A nanobody against the Oxalobacteraceae host attachment protein

This site on the host attachment protein from Oxalobacteraceae posed a mixed chemical problem. A short helix led through a loop into a strand, setting hydrophobic side chains among charges of both signs and backbone groups available for hydrogen bonding. A binder had to cover the greasy surfaces while supplying partners for the polar groups it took away from water.

Target sequence: MTTTWIVSADAGRARIFAESDPKQPYIEVEDMVSANARLRDADINTDRIGATAAGQSIHSTGGATPNKQYQPAQTPEQHDAEFFARDICNFLLKAWQEQRFQKLELVAEPKFLGVLRGQLDNQLKPLVDLELNKDYSHCNAHQLREQLQAQKTKF

Starting nanobody (VHH) sequence: QVQLVETGGGLVQPGGSLRLSCTASGYNIGYRRMNWVRQAPGKGLEWLSGILGLEGSPYYVDSVKGRFTISRDNAKNTLYLQMNSLQPDDTAVYFCARGVPPGYPSDDTYWGQGTQVTVSS

Predicted starting complex, target first:
């Protein structure tokens, strides 16, 4: 029995779907948002709520790192994309070790697809059966299936 | 329907070179993982090399790195294996395949018929 996971991603969001029976709908198994995008949304909401701006920031202090001393040569956007891609790839490796899938399909925004490929563990690389350089990260399971069916009939 | 046809096998002397071709029909090889696999006499299948993605990123087992080069021509829907510095233990039937490499669970791998490569004096 072969379960295929489809990763649909750009630098800000990754949605992961499972297909075990091609006659059944995709099942969404994960929805990941870049840590930078989450922090930006939280900062906006916190700034407007008043008393929560005085919120202890206990989670932020607990998560804060001294890595500010290490100035990378990359742009902030490249650095953020690499962190997000690493998170996605670590999730995939753990799930594969738990035998949750046997094949991967990567569908990603062109620049981010290259970043994902570079972060993917060597054990997972042989499992990638299809690559599409399309940003369908906004699509739900039904929409993604429609987009991929149109593309796969061209293959 | 998916079909894969290998050509370019033959007899070659040790140290020689040979280029295998695999022409695909029924799909576009540029979007799918394609592989070269061989089976030496009396041995099981050995996965050698794969290529995937629009960039055509190649992978090789250590035993053929530096000697074999996988490539493809998407306009001709054809996969290639350039084999240099051939030795007698490279003698095998060579197959092209679409899908996940042998040794991984999968029920949708497509195989060609194979082409014989013989390396001997």
């Amino acid at each position: 029995m072969t379960t295929t996971w489809i990763v649909s991603a750009d630098a800000g969001r990754a949605r992961i779907f499972a297909e075990s029976d091609p006659k059944q709908p995709y099942i969404e198994v994960e929805d990941m948002v870049s840590a930078n995008a989450r922090l930006r949304d939280a900062d906006i909401n916190t700034d407007r709520i008043g008393a929560t701006a005085a919120g202890q920031s206990i989670h932020s202090t607990g998560g804060a790192t001294p890595n500010k001393q290490y100035q990378p040569a990359q742009t902030p956007e490249q650095h953020d994309a690499e962190f997000f891609a690493r998170d996605i790839c670590n999730f995939l490796l753990k799930a594969w070790q738990e035998q949750r899938f046997q094949k991967l399909e990567l569908v990603a925004e062109p620049k981010f697809l290259g970043v994902l490929r570079g972060q993917l563990d060597n054990q997972l690389k042989p499992l990638v059966d299809l690559e599409l350089n399309k940003d369908y990260s906004h699509c739900n399971a039904h929409q993604l299936r429609e987009q991929l069916q149109a593309q796969k009939t061209k293959f | 329907q998916v079909q894969l046809v290998e050509t370019g096998g033959g007899l070659v002397q040790p140290g020689g070179s040979l280029r295998l071709s695999c022409t695909a029909s029924g799909y576009n090889i540029g979007y799918r993982r394609m592989n070269w696999v061989r089976q030496a006499p009396g041995k099981g299948l050995e996965w050698l090399s794969g290529i995937l993605g629009l960039e055509g990123s190649p992978y090789y087992v250590d035993s053929v790195k530096g000697r074999f080069t996988i490539s493809r021509d998407n306009a001709k829907n054809t996969l290639y294996l350039q084999m240099n510095s051939l030795q007698p233990d490279d003698t095998a039937v060579y197959f092209c395949a679409r899908g996940v490499p042998p040794g991984y669970p999968s029920d949708d791998t497509y195989w060609g018929q194979g082409t014989q490569v013989t390396v001997s004096s």

All structures and outcomes here were computed by structure prediction, and none was confirmed by experiment. Numbering runs sequentially along each chain and follows no antibody scheme.

In the starting model, the binder's CDR1 placed Arg33 against the end of the target's short helix and Arg32 in a salt bridge with target Asp129. CDR2 lay along the strand, with binder Glu55 pairing with target Arg117. CDR3 covered target Pro126 and Leu127, and its Asp108 paired with target Lys103. This design served as the first lead, and each variant was made from the current lead and compared with it. All swaps were in the binder.

Variant 1. Asn28Pro, in CDR1, was predicted to diminish binding. The asparagine had rested against the target's terminal Phe155, and the proline variant could not be placed reliably. Proline removes a backbone hydrogen-bond donor and restricts a loop's shape, which may have suited this version of the interface poorly. The swap was not kept.

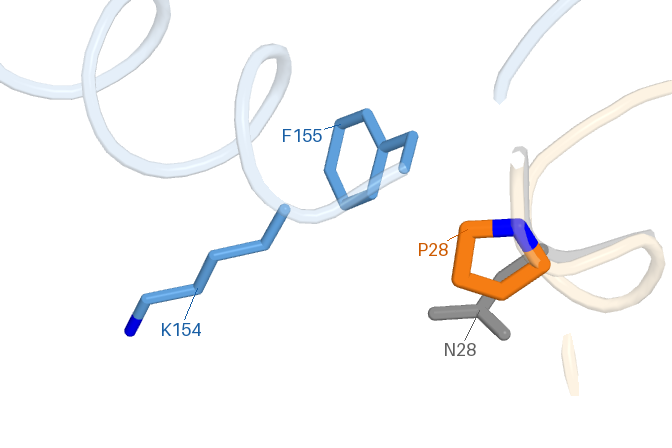
Asn28Pro laid onto the earlier design's pose, with the old side chain in gray, the new one in orange and target Lys154 and Phe155 in blue. Throughout, dashed lines are the polar contacts of just the one model drawn; only those that persist from model to model count as bonds in the text.

Variant 2. Leu54Asn, in CDR2, left predicted binding about the same. Leucine had touched target Asn133, whereas asparagine lay against target Leu130 and hydrogen-bonded to the backbone of Glu131. The binder also shifted, bringing its Tyr31 to target Lys154 and its Trp47 to target Lys125 and Pro126. Meanwhile binder Asn28, Tyr31 and Arg32 lost their packing against target Phe155, Leu132 and Leu130, respectively. Gains and losses apparently cancelled, and the starting design remained the current lead.

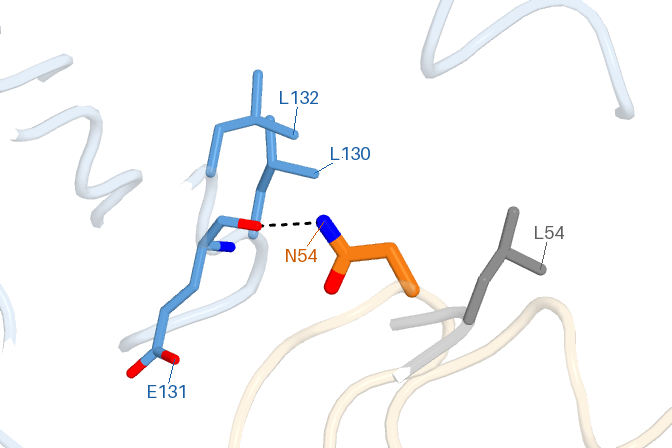
Leu54Asn beside target Leu130, Glu131 and Leu132, with the old binder laid onto the new pose.

Variant 3. Arg33Met, in CDR1, was predicted to diminish binding sharply. The arginine side chain had hydrogen-bonded to the backbone of target Lys125, Pro126 and Val128. The residue had also packed against target Pro126 and Asp129 and bonded to the latter main chain to main chain. With methionine, no dependable arrangement emerged. Methionine is long and flexible but cannot donate hydrogen bonds to backbone carbonyls, the likely reason for the loss. Arg33 stayed.

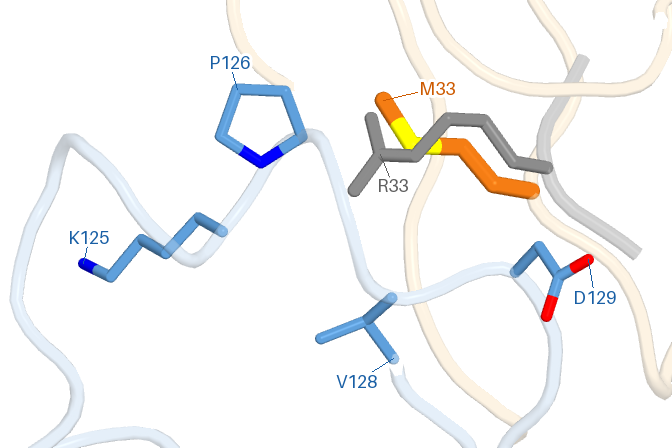
Arg33Met with target Lys125, Pro126, Val128 and Asp129.

Variant 4. Val100Ile + Asp108Tyr, both in CDR3, were together predicted to diminish binding greatly. Valine had sat against target Lys103 and Leu127, and aspartate had formed a salt bridge with Lys103 despite lying near the like charge of target Asp129. The variant's placement was uncertain. Tyrosine removed the charge needed for the bridge, and both swaps added bulk, so either lost pairing or crowding could have been responsible. Their shares could not be separated, and neither was kept.

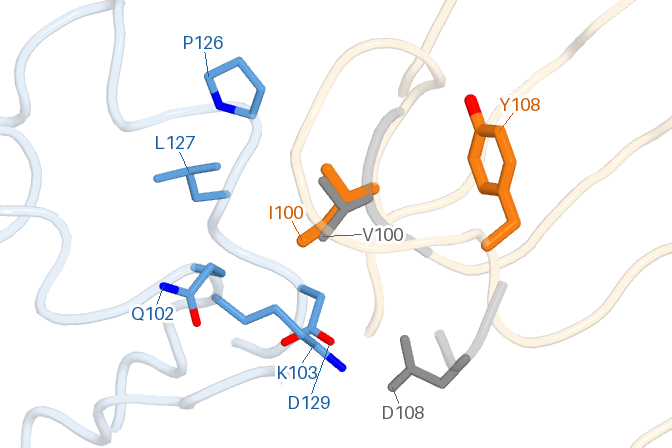
Val100Ile + Asp108Tyr with target Gln102, Lys103, Pro126, Leu127 and Asp129.

Variant 5. With Gly26Val + Arg33Leu in CDR1, predicted binding diminished steeply. Gly26 had only grazed target Phe155, while Arg33 had held the target backbone at Lys125, Pro126 and Val128. The model found no convincing fit for the variant. Leucine's inability to make those side-chain bonds offered an explanation consistent with variant 3, although replacing a flexible glycine could have carried its own cost. Both swaps were dropped.

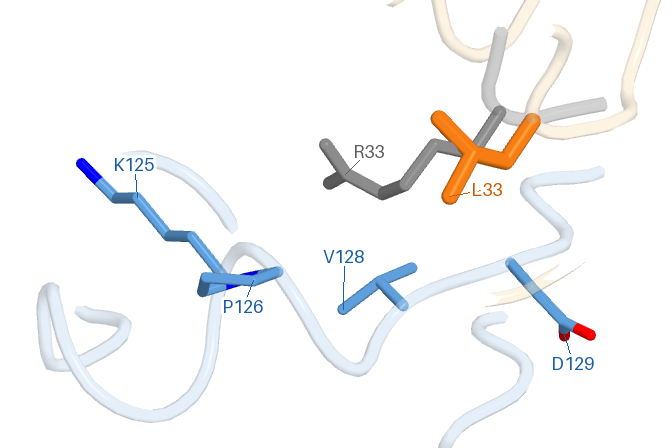
The Arg33Leu swap with target Lys125, Pro126, Val128 and Asp129.

Variant 6. Asp108Glu, in CDR3, was predicted to diminish binding. The swap kept the negative charge that had paired with target Lys103 but lengthened the side chain by a methylene group. The resulting complex was too uncertain to show whether the salt bridge survived. With target Asp129 nearby, the shorter acid may have been better placed to reach the lysine while limiting repulsion. The current lead retained Asp108.

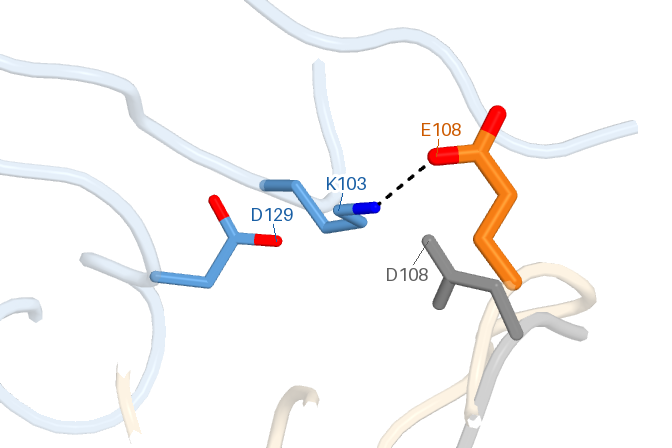
Asp108Glu near target Lys103 and Asp129.

Variant 7. Ser106Gly, in CDR3, diminished predicted binding and was set aside. Serine had made only glancing contact with target Thr2 and Lys103, and the glycine variant had no trustworthy placement. Such faint contacts did not explain the result. One possibility was that glycine loosened the loop that positioned binder Tyr104 and Asp108.

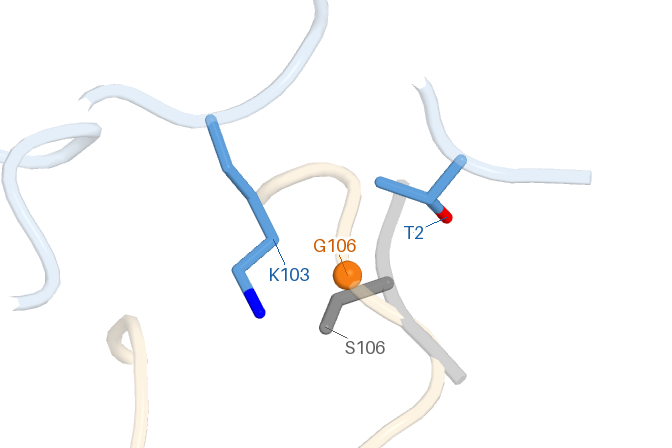
Ser106Gly near target Thr2 and Lys103.

Variant 8. Arg33Gln, in CDR1, was predicted to diminish binding, though less severely than the variants with methionine or leucine there. The arginine's bonds to the backbone of target Lys125, Pro126 and Val128 gave way to a poorly defined complex. Glutamine can donate hydrogen bonds, which may have softened the loss, but it lacks arginine's reach, charge and broad array of donors. Arginine was again retained.

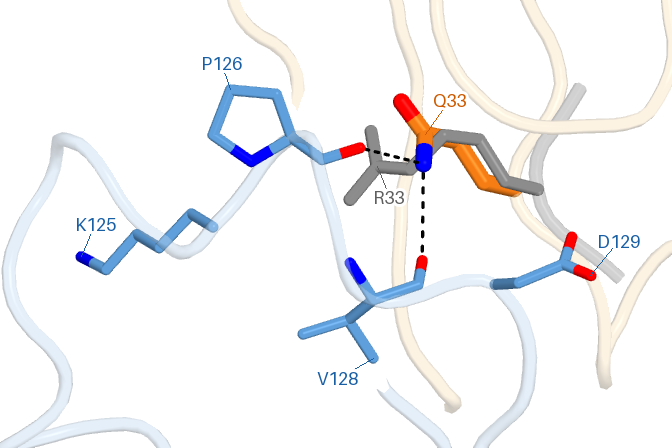
Arg33Gln with target Lys125, Pro126, Val128 and Asp129.

Variant 9. For Tyr104Trp, in CDR3, the prediction was greatly diminished binding. Tyrosine had laid its ring against target Pro126 and Leu127, whereas the tryptophan variant could not be positioned with confidence. An aromatic ring alone was evidently insufficient. The larger indole may have fitted this patch badly, or the tyrosine hydroxyl may have mattered. The current lead was unchanged.

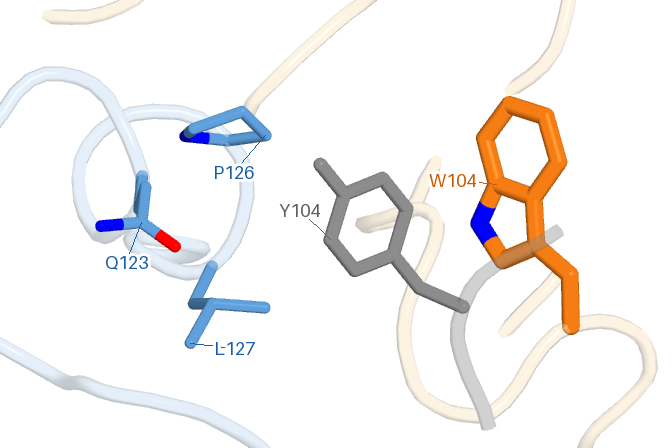
Tyr104Trp laid onto the earlier design's pose, with target Gln123, Pro126 and Leu127.

Variant 10. Arg32His + Leu52Thr, in CDR1 and CDR2, were predicted to boost binding greatly. At position 32, a salt bridge to target Asp129 and packing against Leu130 became a hydrogen bond to Asp129. At position 52, threonine kept leucine's contacts with target Val128 and Glu131 and added Leu130. Elsewhere, binder Tyr31 left target Leu132 to pack against Lys152 and bond to its backbone. Binder Asn28 exchanged packing against target Phe155 for a bond to that residue's backbone, and binder Leu54 lost contact with target Asn133. The smaller side chains may have let the loops settle closer along the strand, but neither swap was tried alone, so the credit belonged to the pair. This variant became the current lead.

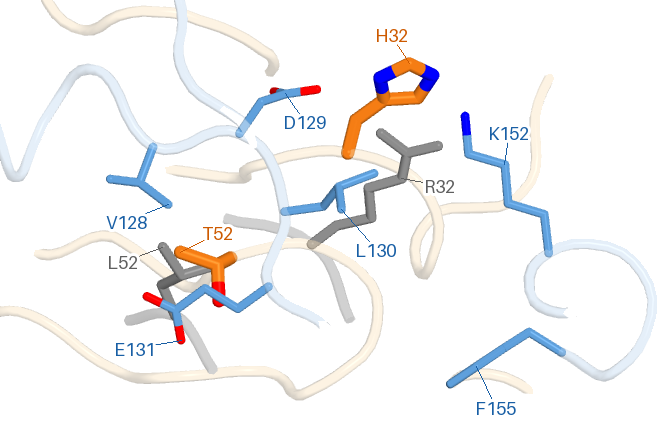
Arg32His + Leu52Thr with target Val128, Asp129, Leu130, Glu131, Lys152 and Phe155.

Variant 11. Asn28Pro, now made alongside His32 and Thr52, was predicted to boost binding. Asparagine's hydrogen bond to the backbone of target Phe155 disappeared, and proline made no persistent contact with the target, so direct contacts did not explain the gain. Because the same swap had diminished predicted binding in variant 1, proline may have favored a CDR1 shape that suited only the rearranged interface. It was carried forward with His32 and Thr52 in the current lead.

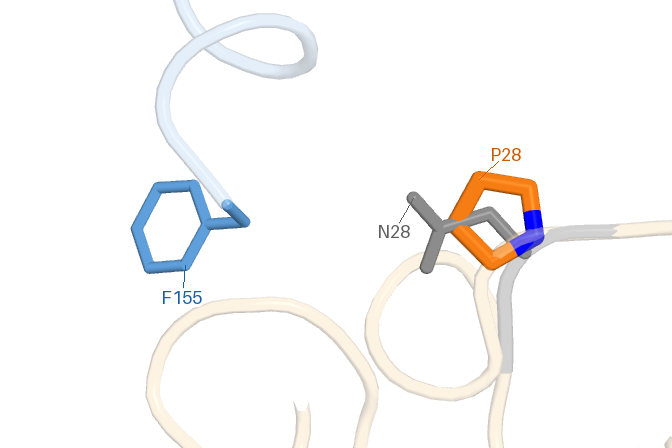
Asn28Pro with target Phe155.

Variant 12. Thr52Ser, in CDR2, was predicted to diminish binding. Serine still touched target Val128, Leu130 and Glu131, and it added hydrogen bonds to Glu131 and the Val128 backbone. However, binder Tyr59 lost its bond to target Glu131. Binder Glu55 lost its bonds to the side chain and backbone of target Asn133, while its own backbone gained one to target Arg117. Threonine's methyl group may have held CDR2 in a position that served these neighbors, a benefit apparently worth more than serine's extra bonds. Thr52 stayed.

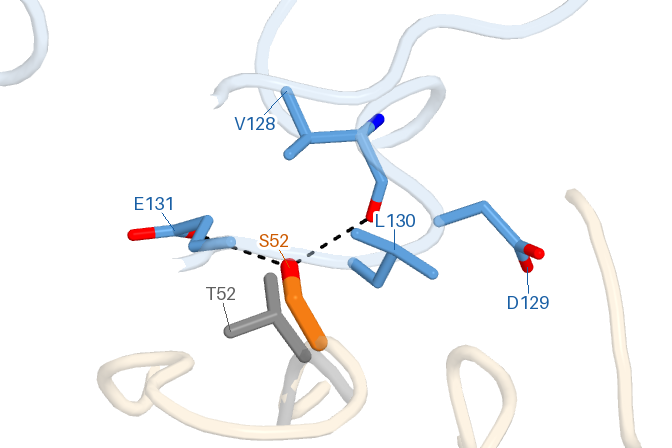
Thr52Ser with target Val128, Asp129, Leu130 and Glu131.

Variant 13. Tyr31Leu, in CDR1, made no appreciable difference to predicted binding. Tyrosine had packed against target Lys152 and bonded to its backbone. Leucine kept the packing, gave up the bond and also contacted target Phe155. Hydrophobic contact plausibly made up for the missing hydrogen bond, and the current lead kept its tyrosine.

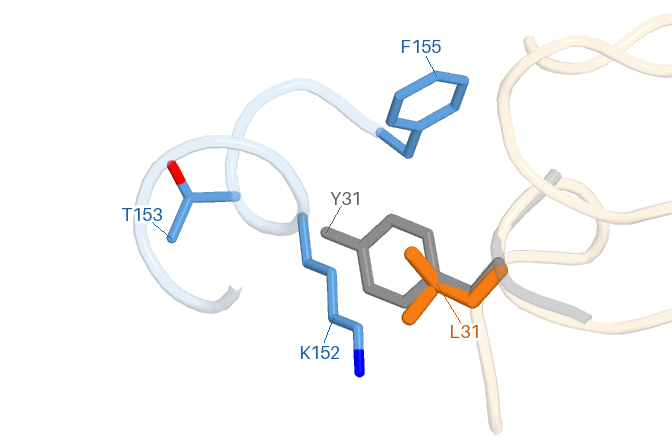
Tyr31Leu with target Lys152, Thr153 and Phe155.

Variant 14. Thr52Arg + Glu55Asp, both in CDR2, were predicted to diminish binding severely. Threonine had fitted against target Val128, Leu130 and Glu131. Glutamate had run along target Glu131, Leu132 and Asn133, making a main-chain bond with Glu131 and side-chain bonds to Asn133. No reliable complex was obtained after the swaps. Arginine may have crowded the strand, and aspartate may have fallen short of Asn133, but the pair left the cause unresolved. Neither was adopted.

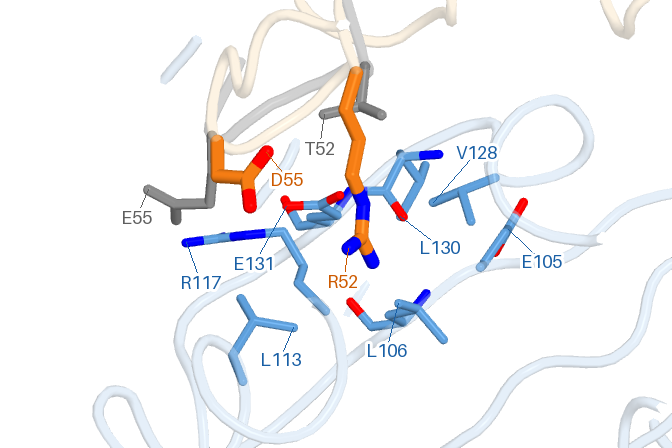
Thr52Arg + Glu55Asp laid onto the earlier design's pose, with target residues including Leu113, Arg117, Val128, Leu130 and Glu131.

Variant 15. Glu55Met, in CDR2, greatly diminished predicted binding. Methionine preserved the packing along target Glu131, Leu132 and Asn133 and reached Leu113, while binder Tyr59 gained a hydrogen bond to target Arg117. Gone, however, were the bonds to target Asn133 and the main-chain bond with Glu131. This suggested that position 55 helped fasten CDR2 to the strand through polar contacts that extra hydrophobic surface could not replace. Glu55 was retained.

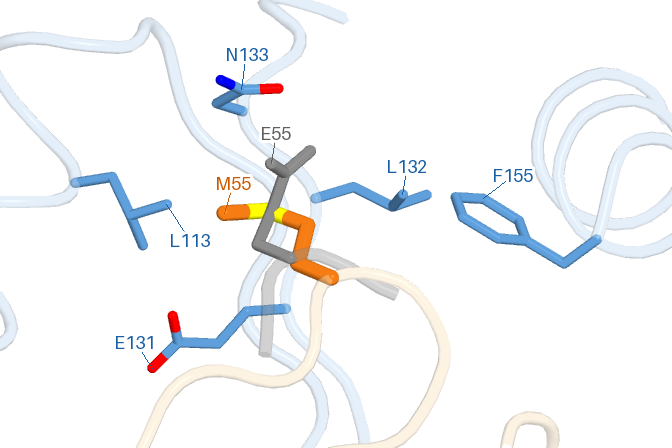
Glu55Met with target Leu113, Glu131, Leu132, Asn133 and Phe155.

Variant 16. Thr52Lys + Leu54Ala, both in CDR2, were predicted to diminish binding by a wide margin. In the current lead, Thr52 sat against target Val128, Leu130 and Glu131, and Leu54 nestled among target Leu130, Leu132, Lys152 and Phe155. The variant's binding geometry was unresolved. Lysine may have been too long for position 52, and alanine would have left much of the hydrophobic patch uncovered, though neither effect was isolated. The tolerance of asparagine at position 54 in variant 2 was a poor guide here, since the leucine then had different contacts. Both swaps were discarded.

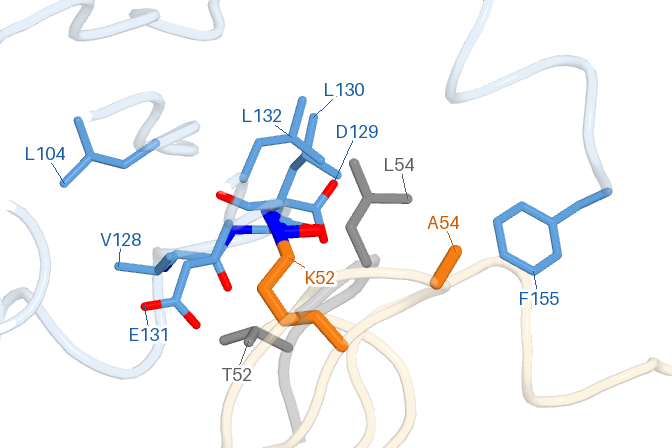
Thr52Lys + Leu54Ala with target residues including Val128, Leu130, Glu131, Leu132 and Phe155.

The best design overall was variant 11, carrying Asn28Pro + Arg32His + Leu52Thr. Its interface was modelled with confidence, and the combined swaps were predicted to boost binding greatly over the start.

Final sequence: QVQLVETGGGLVQPGGSLRLSCTASGYPIGYHRMNWVRQAPGKGLEWLSGITGLEGSPYYVDSVKGRFTISRDNAKNTLYLQMNSLQPDDTAVYFCARGVPPGYPSDDTYWGQGTQVTVSS

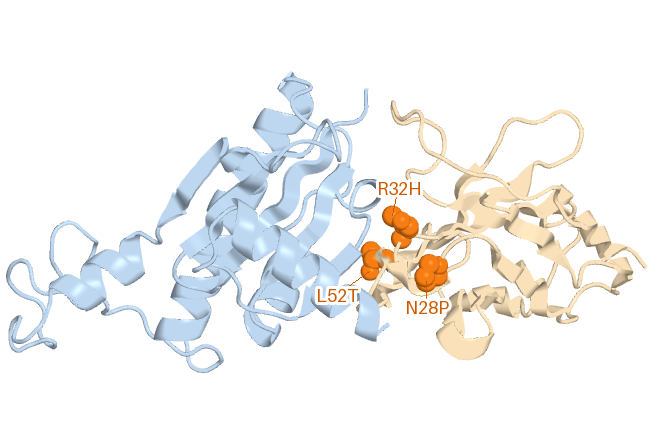
The whole final complex, with the target in pale blue, the binder in pale orange and the side chains that differ from the start as orange spheres.

Taken together, the predictions favored a binder that satisfied the target's backbone from Lys125 to Asn133 and covered the hydrophobic surfaces on either side. In CDR1, that meant arginine at position 33 to bond to the end of the helix. In CDR2, it meant a compact threonine at 52, introduced together with His32, and glutamate at 55 to reach target Asn133. The main chains of binder Gly53 and Glu55 paired with the target backbone, while binder Ser57 and Tyr59 bonded to target Glu131 and binder Leu54 covered the patch around target Leu130 and Leu132. In CDR3, the favored arrangement had Val100, Pro101 and Tyr104 over target Pro126 and Leu127, with the tyrosine also reaching target Trp96 and the Gln123 backbone. A short acid at binder position 108 paired with target Lys103.

The predictions argued against replacing binder Arg33, putting methionine at 55, enlarging Tyr104 to tryptophan, lengthening Asp108 or placing glycine at 106. Serine at 52 was also disfavored, as were long basic side chains there, although those appeared only in paired swaps. Position 31 accepted either tyrosine or leucine. Proline at 28 was favored only once His32 and Thr52 were present, so a rejected swap could merit another try after its surroundings had changed.